# Fitting a Helical Minibinder to a DUF3782 Protein

The surface covered by the binder was a mostly helical stretch near the N-terminus of a DUF3782 domain-containing protein from Gammaproteobacteria. Leucines and methionines ran along it, bordered by lysines and arginines. All structures and outcomes here were computed rather than measured, so each verdict on binding is a prediction drawn from a modelled interface.

Target sequence: MDKKSLQGMLNELKGRMLELIVYRELNRCRKTQKPILNFQQRLRPVVRPTSEQQALLAQCGEALFQDIVMNHYVSVPGQITEEIDVVAEGFDAESCWVLAFEVKNRAEKNLPSMTEAQLFVSKVDKLKQHKAQTGKAIKFVCPVYLSAEGFDAEIETWLHEQGVLTTDKAHWES

Starting binder, 64 residues: MREYERAARGFRRSWRRFVRLLNRLERSDDPDDEGNFEKLLEEGEIMVRELERALKEQDREEER

Folding the sequences together gives this model.
Amino acid sequence: MDKKSLQGMLNELKGRMLELIVYRELNRCRKTQKPILNFQQRLRPVVRPTSEQQALLAQCGEALFQDIVMNHYVSVPGQITEEIDVVAEGFDAESCWVLAFEVKNRAEKNLPSMTEAQLFVSKVDKLKQHKAQTGKAIKFVCPVYLSAEGFDAEIETWLHEQGVLTTDKAHWES
Amino acid sequence: MREYERAARGFRRSWRRFVRLLNRLERSDDPDDEGNFEKLLEEGEIMVRELERALKEQDREEER
């Protein structure tokens, strides 16, 4: 087995383990029917959050979720199927809401690229289109990018401008 | 046999067990059994340490 293959396996394993940690916490909330404890404090701060971002944080922090899914597939007709790493879904008679995670667990020399950030925003757009087809009103879609070792500042700022919240392993596991 | 090759062989066995446990977790009606999560995370941490060790050994061999 060569070094490149071994590094690839390590990256995949570390990513899957961090996804499991996220899944476990969300599933505990589902099982106990409690919101995510201190949701806003588990995120990296947004500089000068808009009123929409403040509402999103409050709504998601008080929400209850009924389904937690790893490797959630999103299909939109005429487009390729995408995969979102961890998704929590909630609903009532009239509406639905979604919390969606992208998870990267790589060393500081391999922080998420702009291409990877753009890909996640594209996946979130497809998720919104998919949910709009259900006929229920969408209360919120809360996208979160979790990068274990953090972000380059320019990329994080861009994500926040796209309505994507950010976190790292230290904040999420606090 | 070099330490890297020994570690890689052990890793393949552990990886298959890890994937099997993960697939069972994903297919469970109630996949939140804390014992199963803890076991899966412990297996993963062991595998991470073994892979990191093997990568460091490979780096040393390439520098010689």

The binder laid two helices, joined by a loop, against this surface. Its chain ends lay toward target M1 and K3, its middle covered target L13 and L20, and its loop reached target R30 and K31. Each mutant was made from the current lead and compared with it.

## E5→Q

E5→Q gave a mutant whose predicted binding was probably indistinguishable from that of the starting design. Binder E5, in the first helix, had no stable partner. The glutamine only grazed target M1, which binder A8 also came to touch. The change was not kept.

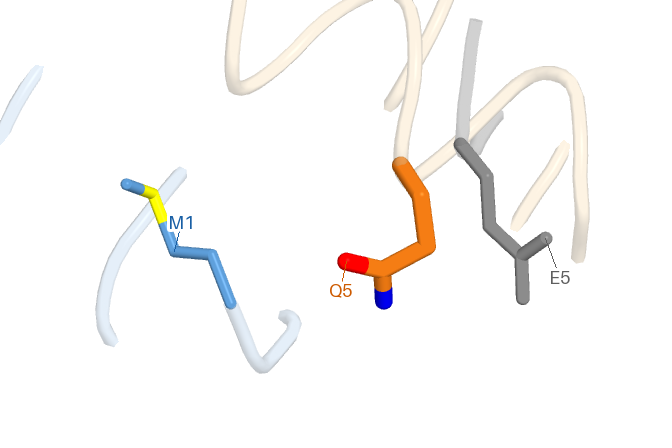
E5→Q beside target M1, with the old side chain gray, the new one orange and the target blue. The close-ups each come from a single predicted structure, whose polar contacts are dashed; the description keeps to bonds found in a majority of the models.

## E34→D + L51→I + E62→D

Introducing E34→D + L51→I + E62→D raised predicted binding, and this mutant became the current lead. All three changes lay in the second helix. The shorter D34 gave up salt bridges to target R24 and R28, while I51 still rested on target L6 and L10 and D62 still paired with target K3. Binder L25 and L55 picked up target Y23 and K3, respectively. These contacts did not clearly explain the gain.

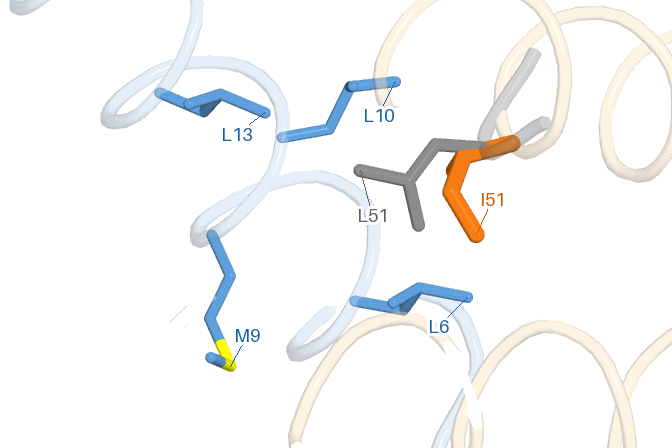
L51→I among target L6, M9, L10 and L13.

## Y4→Q + D34→S + L55→F

With Y4→Q + D34→S + L55→F, the model suggested that the binder might well hold the target far less avidly. Binder Y4 and L55 had both leaned on target L6, and Y4 had hydrogen-bonded to the backbone of target D2; binder D34 had no regular partner. The mutant could not be placed reliably on the target, leaving the cause unresolved, and it was discarded.

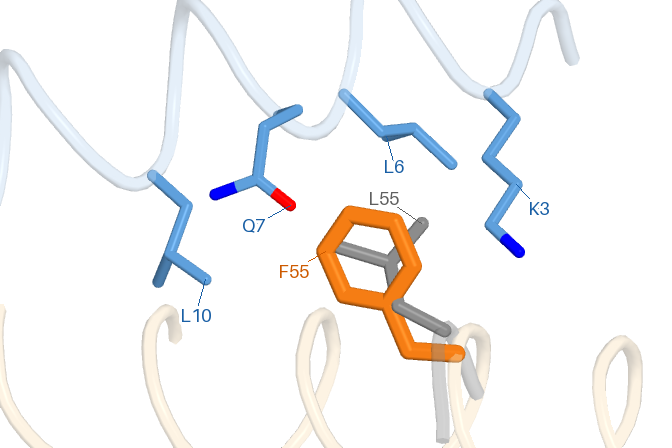
L55→F with target K3, L6, Q7 and L10.

## D34→E + L40→F + I51→L + D59→E

With D34→E + L40→F + I51→L + D59→E, the binder was expected to bind less tightly. In its second helix, E34 regained salt bridges to target R24 and R28, L51 added target M9, and F40 and E59 stayed with target L20 and K3. However, binder L25 left target Y23, and binder D30 lost a salt bridge to target K31. The restored charge pairs were apparently not enough, and the current lead stood.

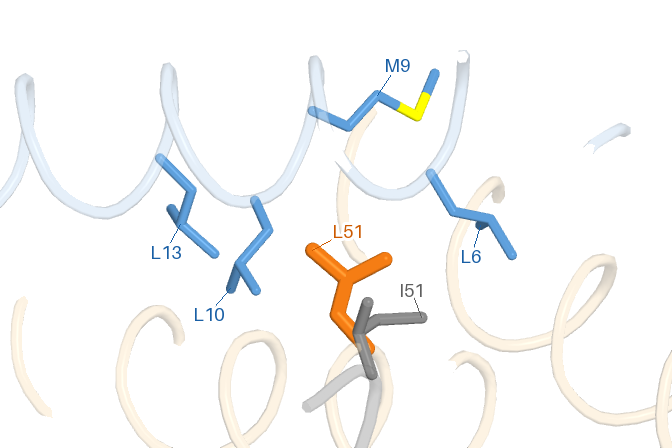
I51→L near target L6, M9, L10 and L13.

## P31→R + F37→I

When P31→R + F37→I was tried, modelled binding rose, and both changes were kept. In the binder's loop, P31 had rested on target Y23. The arginine instead made a backbone hydrogen bond to target N27 and a salt bridge to target D67, despite the like charge of target R30 nearby. Binder I37 preserved the ring's contacts with target L20, Y23 and R24, while binder L22 settled onto target R16 and L20. Either change could have supplied the benefit.

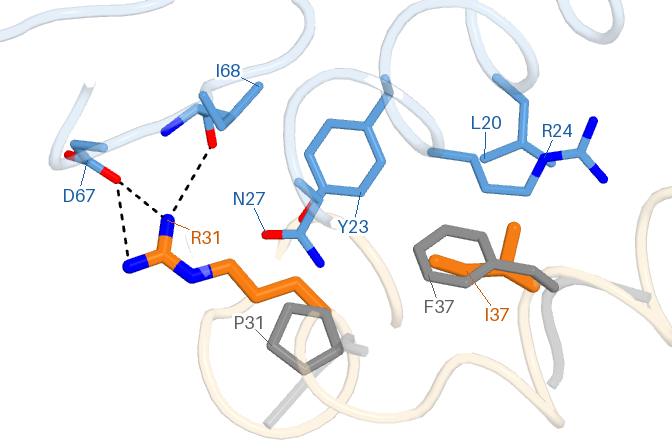
F37→I and P31→R with target L20, Y23, R24, N27 and D67.

## F11→V + L41→V + E45→Y

F11→V + L41→V + E45→Y was flagged by the model as probably looser than the current lead and was dropped. Binder V11, in the first helix, no longer reached target L10 or L13, and binder V41, in the second, lost target M17 and I21. Binder Y45 touched target M17 as the glutamate had. The short valines plausibly left too much nonpolar surface uncovered.

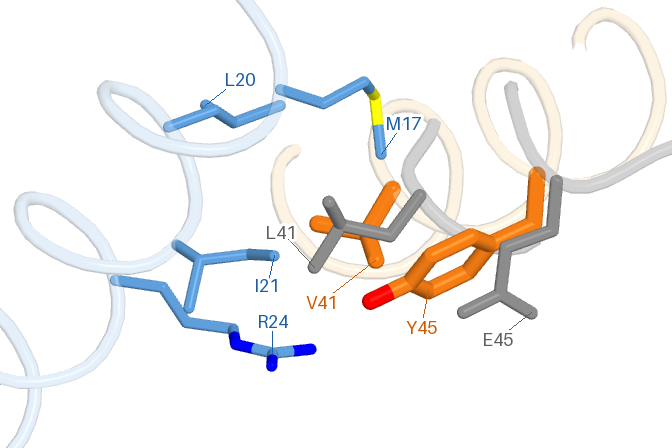
L41→V and E45→Y facing target M17, L20, I21 and R24.

## L55→F

Introducing L55→F alone strengthened predicted binding, and the mutant became the current lead. Late in the binder's second helix, the leucine had been touching only target L6; the ring spread across target K3, L6, Q7 and L10. That coverage apparently outweighed binder F11 and I51 leaving target L6 and binder D62 parting from target K3. The earlier setback involving F55 therefore probably reflected its companion changes or its different background.

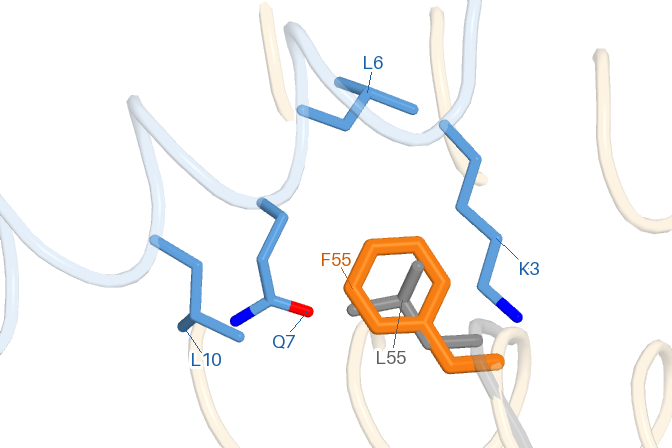
L55→F against target K3, L6, Q7 and L10.

## V48→A + F55→L

With V48→A + F55→L, the prediction was that the binder might well bind less avidly. Binder V48 had lain against target L10, L13 and K14, whereas alanine merely brushed the two leucines. Binder L55 lacked the ring's reach to target L10, and binder F11 lost target L10 and L13. The result was consistent with the ring being useful, and neither change was retained.

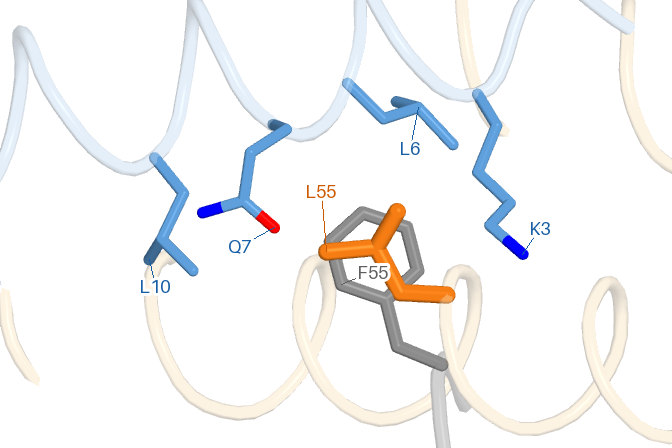
F55→L beside target K3, L6, Q7 and L10.

## D32→F + I37→E + M47→V

With D32→F + I37→E + M47→V, binding was expected to be much weaker, and the mutant was set aside. Binder position 32, in the loop, made only glancing contact before and after, and V47 kept the methionine's contact with target L13. Binder E37 stayed on target Y23 and R24 and added a hydrogen bond to target N27. Partly burying its charge may have been costly, but the contacts did not account for so large a loss.

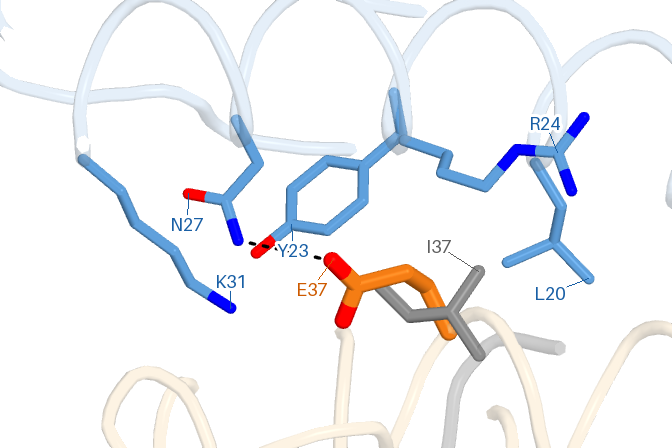
I37→E near target L20, Y23, R24 and N27.

## G44→P + E52→V

When G44→P + E52→V was tried, modelled binding fell sharply, and the current lead remained. Binder G44 had skimmed target L13 and M17, and binder E52 had formed a salt bridge with target K14. No trustworthy bound arrangement emerged for the mutant. Proline, lacking a backbone amide hydrogen, may have distorted the second helix, although removing the charge could also have mattered.

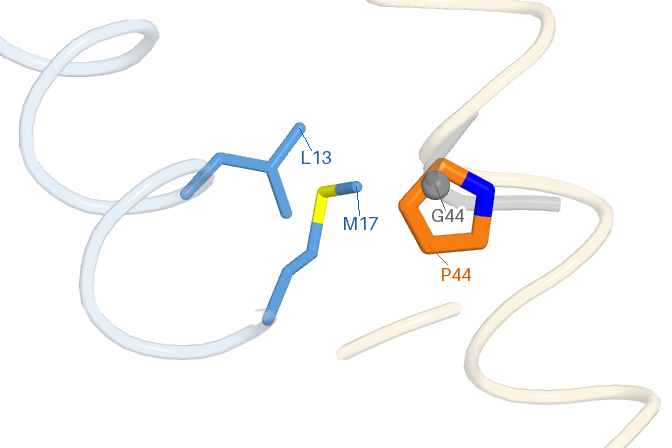
G44→P opposite target L13 and M17.

## V48→A

V48→A alone probably made no difference to predicted binding and was not adopted. Binder A48 again gave up the valine's packing against target L10, L13 and K14 for a light touch on the leucines. That packing thus seemed dispensable, pointing to F55→L as the main liability in the earlier pair.

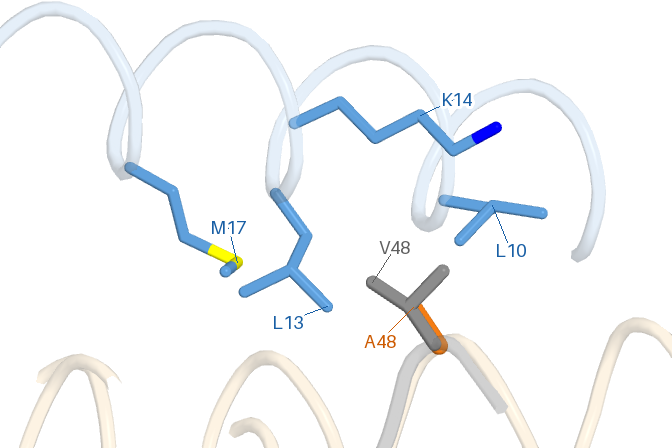
V48→A with target L10, L13, K14 and M17.

## R12→Q + W15→L + E26→L + N36→A

Introducing R12→Q + W15→L + E26→L + N36→A improved predicted binding, and all four were carried forward. In the binder's first helix, Q12 stayed on target M1 and M9, and L15 kept target M9 and L13 while releasing target E12. Binder L26 traded polar links to target R16 and N71 for contact with target Y23, still touching target M70. Binder position 36 remained off the interface, and binder D32 gained a hydrogen bond to target N27. Burying less charge may have helped, but no change was tested alone.

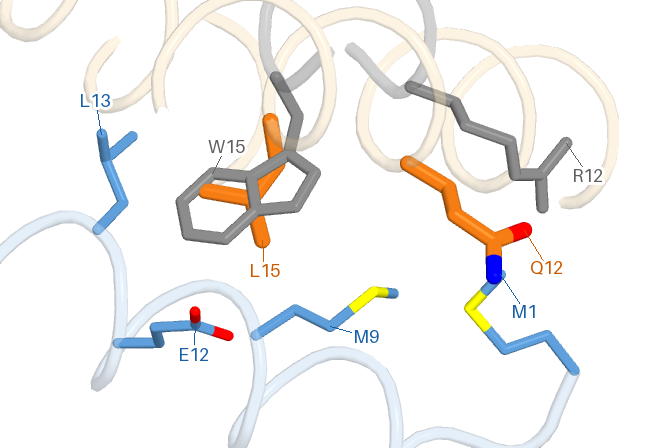
W15→L and R12→Q beside target M1, M9, E12 and L13.

## Y4→M + R31→Y + D32→E + L41→Y

With Y4→M + R31→Y + D32→E + L41→Y, the modelled binder seemed likely to bind far less avidly, and it was rejected. Binder M4 scarcely reached target L6. In the loop, binder Y31 lost target Y23, and binder E32 lost the hydrogen bond to target N27. Binder Y41 kept target M17 and I21, but both it and binder L22 came away from target L20. Several losses may have added up.

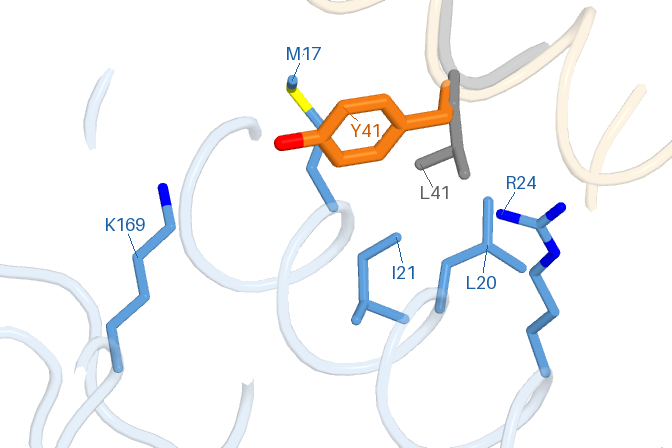
L41→Y among target M17, L20, I21 and R24.

## E38→R + L41→V

With E38→R + L41→V, the binder was expected to bind much less tightly. Binder E38 had formed a salt bridge with target R24; arginine put a like charge there instead, although binder D34 took over the pairing. Binder V41 again fell short of target M17. Repulsion and thinner packing were both plausible causes, and neither change was kept.

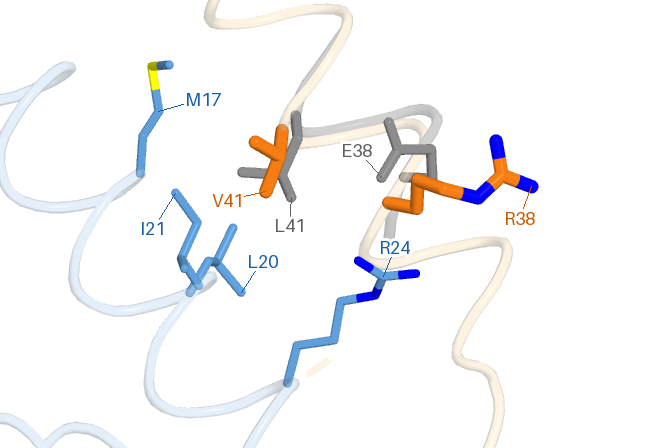
L41→V and E38→R with target M17, L20, I21 and R24.

## Y4→F + E5→Q + E38→N

When Y4→F + E5→Q + E38→N was tried, computed binding increased, making this mutant the current lead. Binder F4 kept target L6 and added target K3, while binder Q5 hydrogen-bonded to the backbone of target M1. Binder N38 replaced the salt bridge to target R24 with a hydrogen bond, suggesting that a neutral partner sufficed. E5→Q had been neutral by itself earlier, but its share here could not be separated.

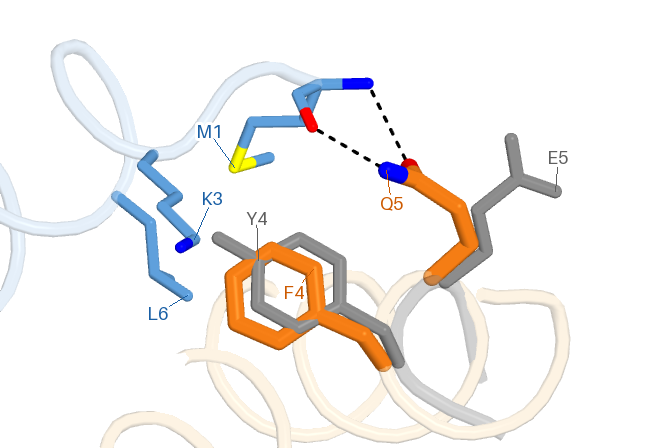
Y4→F and E5→Q near target M1, K3 and L6.

## I46→R

I46→R came out of the prediction as probably equivalent to the current lead and was not taken up. Neither side chain at this second-helix position made lasting contact with the target, which presumably explained the tolerance for a new charge.

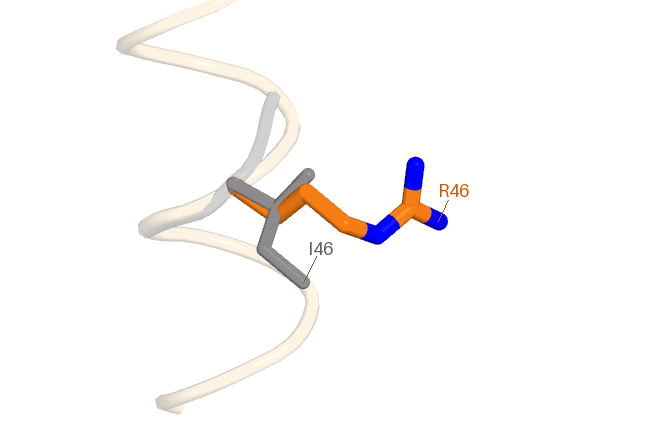
I46→R, with no target residue near enough to be drawn.

## A8→E + L41→V + D62→Y

Introducing A8→E + L41→V + D62→Y greatly lowered predicted binding, and the mutant was discarded. Binder E8 kept target L6 but lost target M1, and the neighboring hydrogen bond from binder Q5 disappeared. Binder V41 held target L20 without reaching target M17 or I21, and binder Y62 forfeited the salt bridge to target K3. The interface appeared to suffer at both its end and its middle.

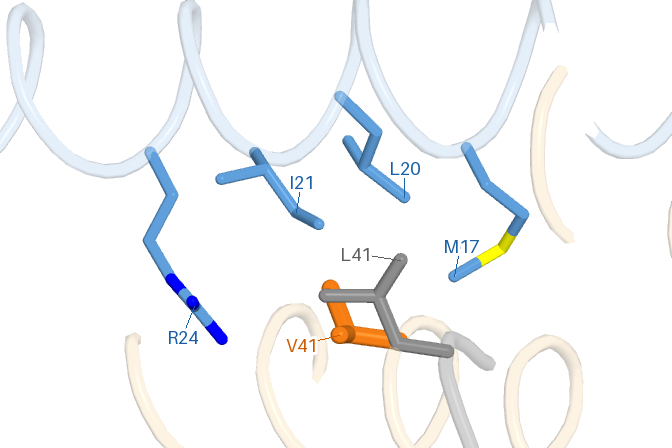
L41→V opposite target M17, L20, I21 and R24.

## F11→N + Q58→K

With F11→N + Q58→K, the binder might well have bound less avidly, according to the model, so the current lead stayed. Binder F11 had spanned target L6, M9, L10 and L13; the small, polar asparagine only grazed the first two. Binder K58 lay against target K3 as the glutamine had, and binder E52 lost its salt bridge to target K14. Removing the ring seemed the likelier cause.

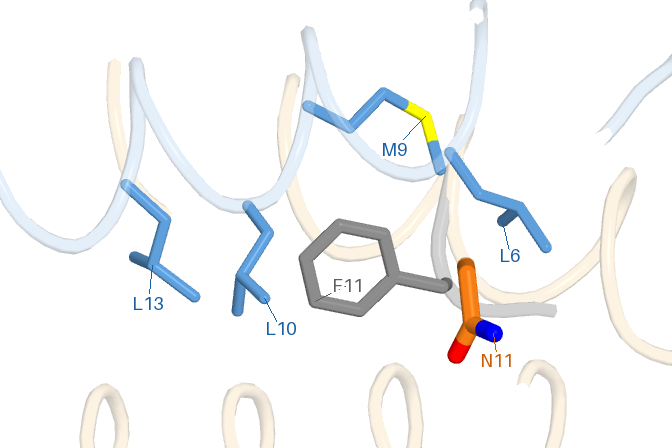
F11→N facing target L6, M9, L10 and L13.

## V19→N + K39→R + V48→A

With V19→N + K39→R + V48→A, the binder was expected to bind about as tightly as before. Binder N19, in the first helix, turned faint contacts with target E12 and R16 into hydrogen bonds, which perhaps only replaced bonds to water. Binder position 39 remained unengaged, and A48 again touched target L10 and L13 only lightly. These changes were not kept.

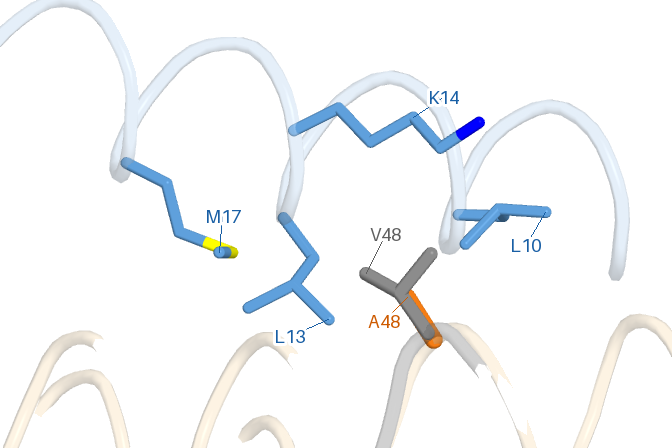
V48→A beside target L10, L13, K14 and M17.

## The resulting design

The best design overall was the lead established by Y4→F + E5→Q + E38→N. It also carried R12→Q + W15→L + E26→L + P31→R + E34→D + N36→A + F37→I + L51→I + L55→F + E62→D. Its interface was modelled with confidence, and its predicted binding was far better than that of the starting design.

Final sequence: MREFQRAARGFQRSLRRFVRLLNRLLRSDDRDDDGAINKLLEEGEIMVREIERAFKEQDREDER

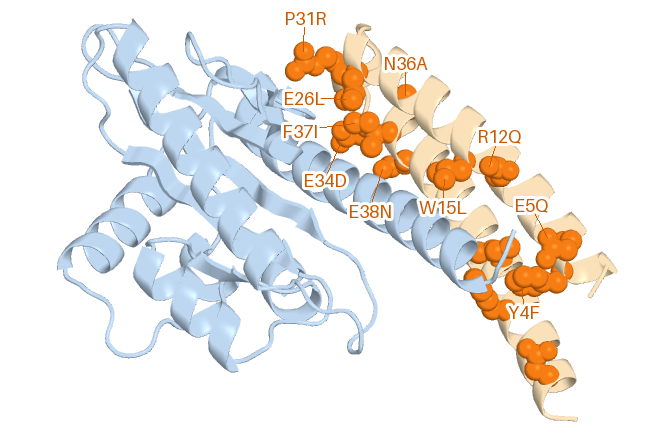
The whole final complex, with the target pale blue, the binder pale orange and side chains that differ from the start as orange spheres.

## What this target wanted from a binder

The predictions favored continuous nonpolar cover of target L6, M9, L10, L13, M17, L20 and I21. Phenylalanines suited binder positions 4, 11 and 55, though only the benefit of F55 was isolated. Leucine suited binder position 41, where it spanned target M17, L20 and I21; every mutant with valine or tyrosine there fared worse, always alongside other changes. Binder L15, L22, L26, I37 and I51 supplied further aliphatic packing, whereas position 48 tolerated alanine.

Around the rim, the predictions favored acidic or neutral polar partners for the target's basic residues: binder D32 for target R30, D34 for target R28 and K31, N38 for target R24, E52 for target K14, and D59 and D62 for target K3. Binder R31 fitted against target Y23 and N27. Extra salt bridges or hydrogen bonds did not guarantee a gain.

The features to avoid, each inferred from combined changes, were small side chains at binder position 11, loss of the ring at 4, glutamate at the packed positions 8 and 37, a positive charge at 38 facing target R24, and proline within the second helix.